Tuning a small helical binder for an acyl carrier protein

The starting design is an 88-residue minibinder with five helices, and it has no reliably predicted position on its target, an acyl carrier protein from Streptomyces. All structures and outcomes here are computed predictions, untested by experiment.

Target sequence: MSGENYRRFEEIVTANCPMAEAGKPLSPDVDLVELGMDSLQIVSTMLQLEEAFEVTLPEEHMTLETFTTPGHLWAFVELALGERSGGQLRT

Starting binder: SEFSEIKKEVAEEVERLSDDELLEIIAFLESPEFRRLIRELPASAQLRLQLFVKKILGADYEIKREGLFEFPTFMTFMAKRILRRRNQ

The two are predicted to dock like this:
Amino acid sequence: MSGENYRRFEEIVTANCPMAEAGKPLSPDVDLVELGMDSLQIVSTMLQLEEAFEVTLPEEHMTLETFTTPGHLWAFVELALGERSGGQLRT
Amino acid sequence: SEFSEIKKEVAEEVERLSDDELLEIIAFLESPEFRRLIRELPASAQLRLQLFVKKILGADYEIKREGLFEFPTFMTFMAKRILRRRNQ
């Protein structure tokens, strides 16, 4: 579950980064703006993540730091996954 | 925090907008005219706008990115999510 979830997340983020190479691991520390993720791609990415993971991303916890790197964005997705499960992961 | 409450209030107001109003907001924020306006602002005006956005989004946010997309991105995301939910 967790490894498959991260792989799915990585595919979505890479698809929304024009300068990223498909099929290559995405460093959790890379600057997403440098990979070509602009505001349109950020919105598209968030909508695709909500659909893929069947979650509502909690916009009240969203900050500009959320979109800086894949690591920050994944942590945000994990927060939403924990809230879907009643506020704690049940793994 | 005070900025978390502002974001909650904005989300509540956006939720009350009609579909037509949401589409108009999205069209404006994604328009080439708006994007050109932001890019053409003098550097001092861009800095003031970034500081204003930082104040709205949170004092602990460190602005290290170019452009002024952060608040428009938040608004566009909320508007599109609401439209998707209403259309499902």

Each round makes one or more replacements in the binder and is compared with the running best, initially the starting design.

Round 1 puts lysine in place of Glu30 in helix 2, with glutamine in place of Phe74 and tyrosine in place of Phe77 in helix 5. With the pose uncertain, the old residues have no assignable contacts. What does this do to binding?

Prediction: Binding becomes weaker. The pose stays unsettled, and the cost cannot be divided between the charge reversal and the two more polar side chains.

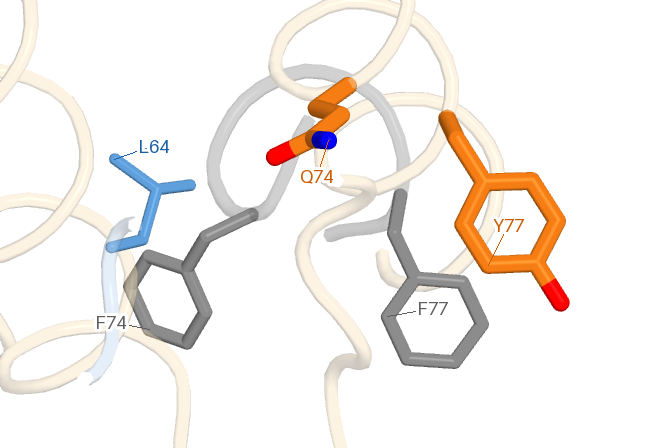
Tyrosine in place of Phe77 and glutamine in place of Phe74 with target Leu64, the old binder overlaid on the new pose; old side chains are gray, new ones orange and target residues blue. Throughout, dashed lines are the polar contacts of just the one model drawn; the text counts only contacts that most of the models share.

Round 2 tries lysine in place of Arg35 in helix 3, plus tyrosine in place of Phe69 and glutamate in place of Arg81 in helix 5. None has a known partner. Does the binder attach better?

Prediction: No, it attaches less well, still without a reliable pose. Reversing the charge at 81 is the most drastic change chemically, but it is not tested alone.

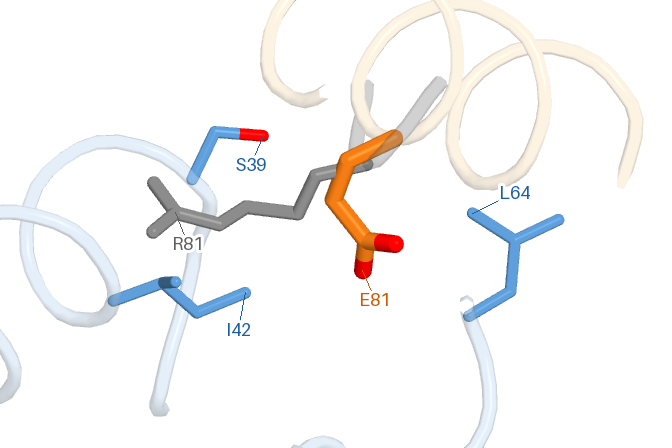
Glutamate in place of Arg81 with target Ser39, Ile42 and Leu64, the old binder overlaid on the new pose.

Round 3 brings asparagine in place of the loop residue Arg65, with phenylalanine in place of Thr73 and tyrosine in place of Arg84 in helix 5. Their original contacts are unknown. Is the binder stickier?

Prediction: No, it is less sticky. Two positive charges go and two rings arrive, but the docking is too uncertain to show which matters.

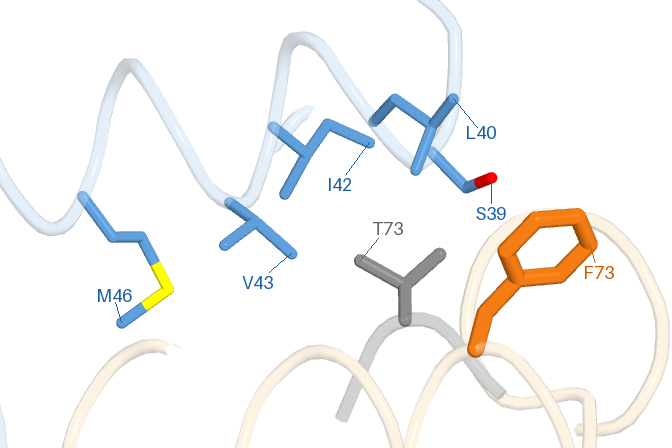
Phenylalanine in place of Thr73, with target Ser39, Leu40, Ile42, Val43 and Met46.

Round 4 uses leucine in place of Glu30, lysine in place of Leu57 in helix 4, and histidine in place of the loop residue Tyr61, none with established contacts. Does this strengthen the hold?

Prediction: No, the hold gets weaker. No dependable interface emerges to explain why.

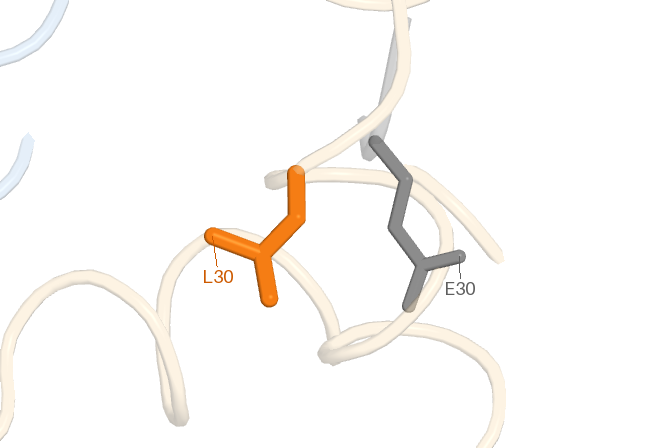
Leucine in place of Glu30, the old binder overlaid on the new pose, with no target residue near enough to draw.

Round 5 puts arginine in place of Lys80 in helix 5, whose partners are also unresolved. How does binding respond?

Prediction: It weakens, and the pose remains uncertain. Both residues are positive, so arginine's broader, flatter tip may be the problem.

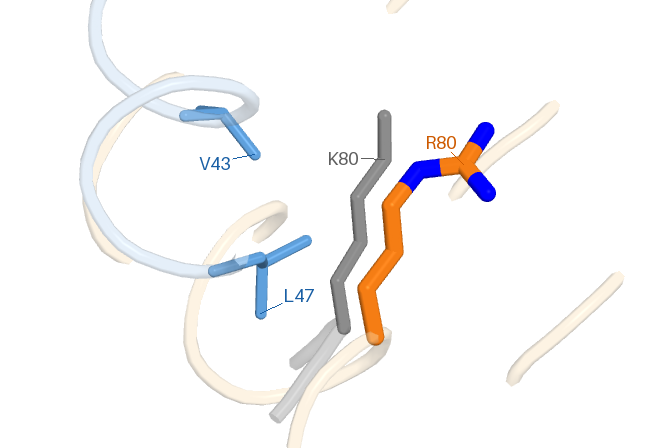
Arginine in place of Lys80, with target Val43 and Leu47.

Round 6 combines phenylalanine in place of Arg35, tyrosine in place of Arg65 and serine in place of Glu70 in helix 5. None of the old residues can be placed against the target. Is attachment any better?

Prediction: No, it is about as before. Removing three charges does not settle the pose, and opposing effects could be cancelling.

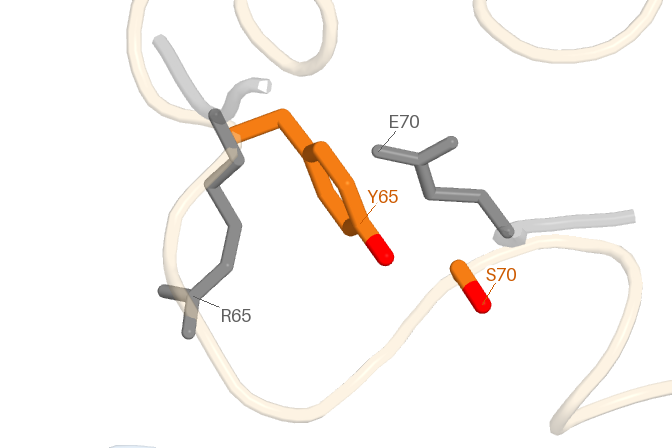
Tyrosine in place of Arg65 and serine in place of Glu70, the old binder overlaid on the new pose, with no target residue in range.

Round 7 tests arginine in place of Phe74, a ring with no assigned partner so far. Does that make the binder stickier?

Prediction: No, it is about equally sticky. Trading the ring for a positive charge leaves the docking unresolved.

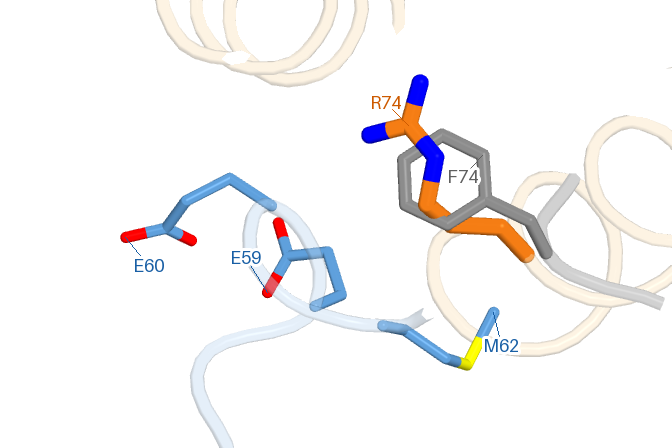
Arginine in place of Phe74, with target Glu59, Glu60 and Met62.

Round 8 tries lysine in place of the same unplaced Phe74. Does the hold strengthen?

Prediction: No, it stays roughly where it was, again with no trustworthy pose. Two long, positive side chains are tolerated here, which suggests the starting design depends little on this ring.

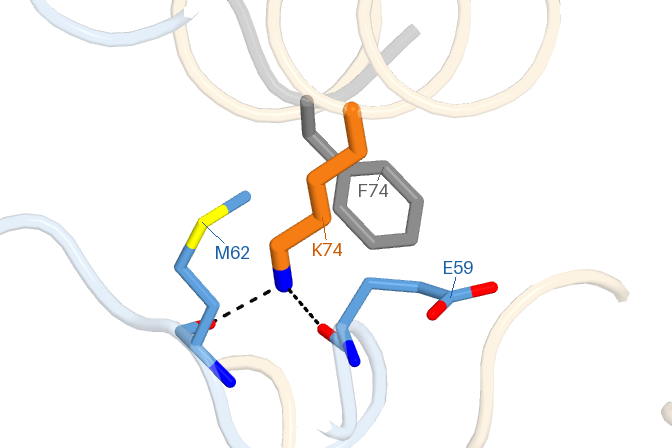
Lysine in place of Phe74, with target Glu59 and Met62.

Round 9 puts alanine in place of Thr76 in helix 5, where contacts are likewise undefined. What is the effect on binding?

Prediction: Binding becomes weaker. Alanine generally suits helices, so losing threonine's methyl and hydroxyl groups may be what hurts, though there is no firm pose to confirm it.

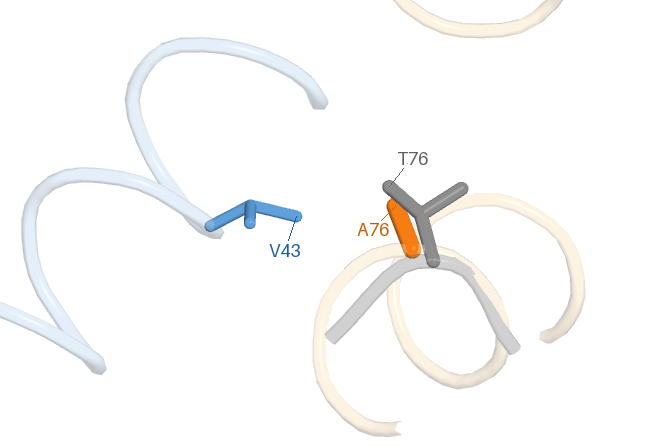
Alanine in place of Thr76, with target Val43.

Round 10 places glutamine in place of Arg35, which has no established partner. Does the binder attach better than before?

Prediction: Yes, far better, and this becomes the running best. The binder now has a credible pose, with helix 5 against the target. Yet Gln35 makes no consistent contact, so its contacts do not explain the gain. A neutral, polar side chain may make this docking easier to adopt. Lysine and phenylalanine brought no gain here, but both came with other replacements.

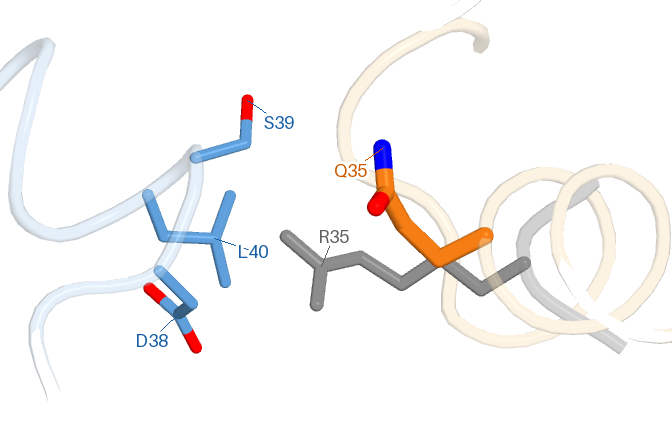
Glutamine in place of Arg35, with target Asp38, Ser39 and Leu40.

Round 11, now with Gln35 kept, puts alanine in place of Glu30, which rests against target Leu40. Is the result stickier?

Prediction: No, it is much less sticky. Ala30 only grazes that leucine, and a new contact between binder Phe74 and target Met62 does not compensate. Glutamate's carbon stem probably helps cover Leu40. Length may not be everything, since the earlier lysine and leucine variants also lost ground, albeit with other changes.

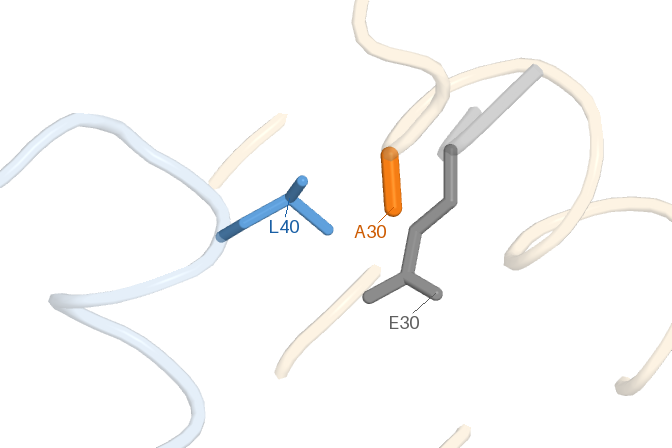
Alanine in place of Glu30, with target Leu40.

Round 12 tries glutamine in place of Glu70, tryptophan in place of Phe77 and histidine in place of Arg84. Glu70 brushes target Met62, Thr63 and Leu64. Phe77 lies against target Val43, Met46, Leu47, Glu50 and Met62. Arg84 forms salt bridges with target Glu50 and Glu51 and a hydrogen bond to the backbone of Leu47. Does the hold strengthen?

Prediction: No, it gets much weaker, and the pose becomes unreliable. Tryptophan may crowd the space phenylalanine fills, while the shorter, mostly neutral histidine is a poor partner for two glutamates. Neither explanation is isolated.

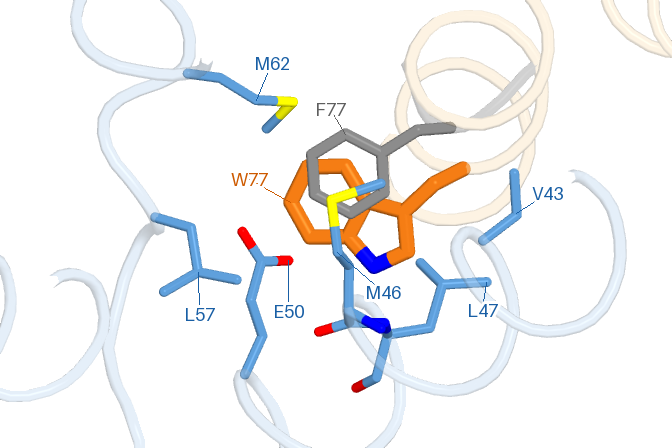
Tryptophan in place of Phe77 with target Val43, Met46, Leu47, Glu50, Leu57 and Met62, the variant overlaid on the earlier pose.

Round 13 uses isoleucine in place of Tyr61, valine in place of Pro72 and valine in place of Thr73. The first two have no lasting target contacts, while Thr73 hydrogen-bonds to target Ser39 and leans on Ile42. What happens to binding?

Prediction: It becomes stronger, and all three replacements join Gln35 in the running best. Val73 nestles against target Ser39, Ile42 and Phe67, Val72 skims Ser39, and Ile61 has no regular partner. Binder Gln35 now hydrogen-bonds to target Ser39 and touches Leu40. Binder Phe74 takes over from Phe77 at target Met62, and binder Lys80 loses touch with target Val43.

Valine has threonine's shape without its hydroxyl, which plausibly suits this greasy spot, and removing proline may steady helix 5. The credit belongs to the set.

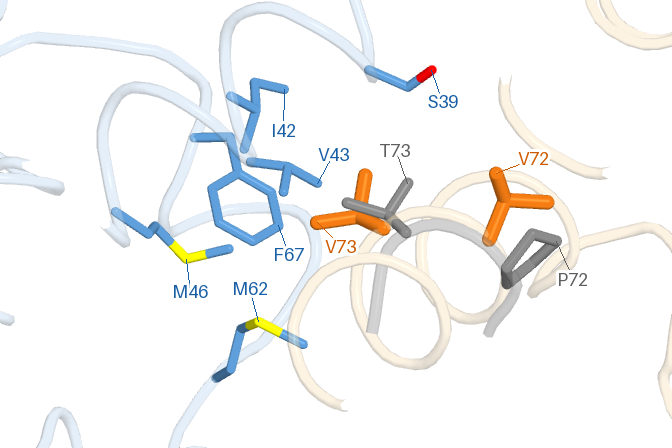
Valine in place of both Thr73 and Pro72, with target Ser39, Ile42, Val43, Met46, Met62 and Phe67.

Round 14 puts methionine in place of Ile38 in helix 3, which has no steady contact with the target. Does attachment improve?

Prediction: No, it is about as before, so isoleucine stays. Met38 just reaches target Ser39, apparently too lightly to matter.

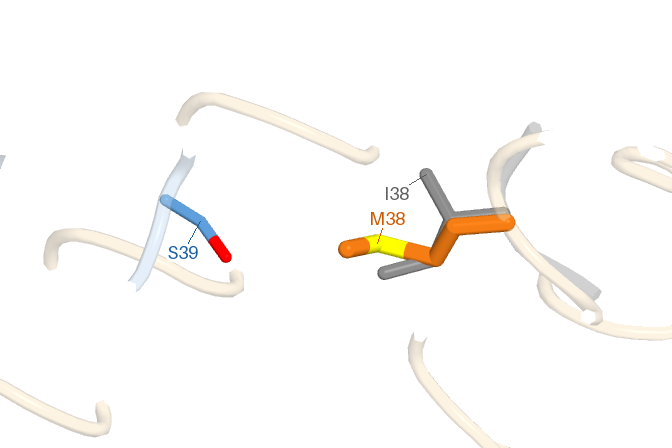
Methionine in place of Ile38, with target Ser39.

Round 15 tries glutamate in place of Leu23 in helix 2, also without a consistent target partner. Is the binder stickier?

Prediction: No, it is about equally sticky, and leucine stays. The glutamate finds no partner either, which probably explains why the added charge is tolerated.

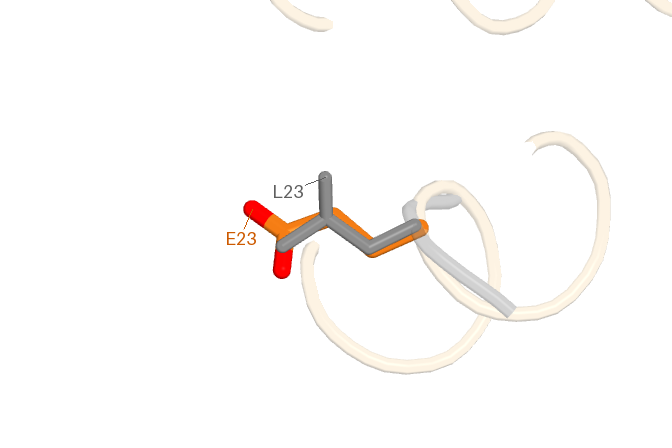
Glutamate in place of Leu23, with no target residue close enough to draw.

Round 16 brings aspartate in place of Phe69, leucine in place of Val73 and asparagine in place of Phe77. On the target, the old residues cover Ser39, Ile42 and Leu64; Ser39, Ile42 and Phe67; and Val43, Met46, Leu47 and Glu50, respectively. Does this strengthen the hold?

Prediction: No, it gets far weaker, with no dependable pose left. Swapping two rings for small polar groups probably strips away much of the hydrophobic packing. Leucine's own effect cannot be separated.

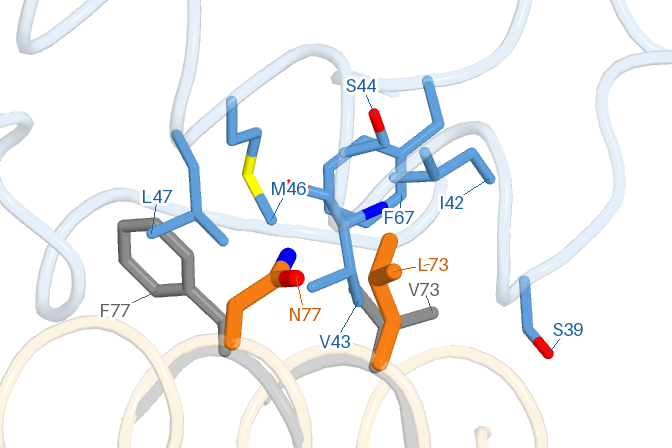
Leucine in place of Val73 and asparagine in place of Phe77 with target Ser39, Ile42, Val43, Ser44, Met46, Leu47 and Phe67, the variant overlaid on the earlier pose.

Round 17 combines isoleucine in place of Val14 in helix 1, lysine in place of Arg39 in helix 3 and serine in place of the loop residue Gly67. None touches the target consistently. What follows for binding?

Prediction: It is essentially unchanged, and the set is not kept. The new residues make no steady contacts either, as might be expected of mild changes outside the interface.

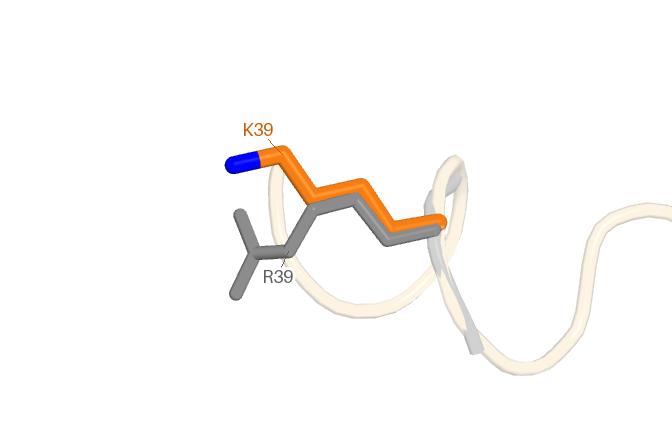
Lysine in place of Arg39, with no target residue in range.

The best design overall is the one from round 13, carrying Gln35, Ile61, Val72 and Val73. Its predicted binding is far better than the start's, and its interface is modelled with confidence.

Final binder: SEFSEIKKEVAEEVERLSDDELLEIIAFLESPEFQRLIRELPASAQLRLQLFVKKILGADIEIKREGLFEFVVFMTFMAKRILRRRNQ

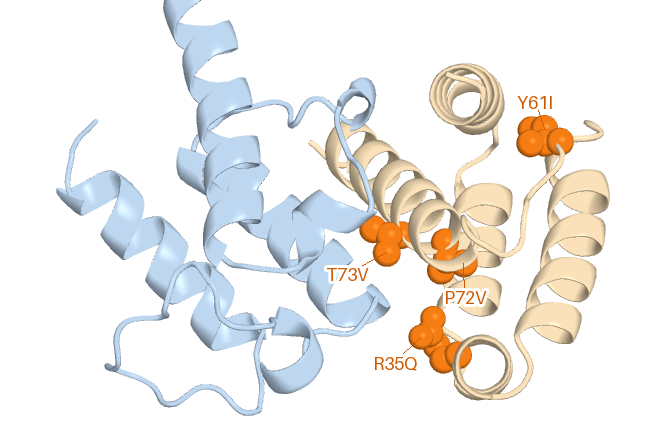
The final complex, with the target pale blue, the binder pale orange and side chains that differ from the start as orange spheres.

For this target, the predictions favor a helix with a hydrophobic face and a positively charged end. Binder Phe69, Val73 and Phe77 cover the patch formed by target Ile42, Val43, Met46, Leu47, Leu64 and Phe67, so they point to rings at 69 and 77 and a compact, branched side chain at 73. Alongside them, binder Thr76 meets target Val43, Lys80 meets Leu47, Glu70 meets Thr63 and Leu64, and Phe74 and Met78 lie against Glu59.

The target's acidic edge suits long, positive side chains. Binder Arg81 pairs with target Glu50 and Glu59, and Arg84 with Glu50, while Arg85 hydrogen-bonds to target Thr56. From helix 1, binder Lys7 hydrogen-bonds to the target backbone at Glu59, Glu60 and Met62. Around target Ser39 and Leu40, the predictions favor glutamine at binder position 35 and glutamate at 30.

They argue against alanine at 30 and, in the starting design, against alanine at 76 or arginine at 80. On evidence from combined replacements only, they also discourage small polar residues at 69 and 77, larger side chains at 73 and 77, and giving up the arginines at 81 and 84.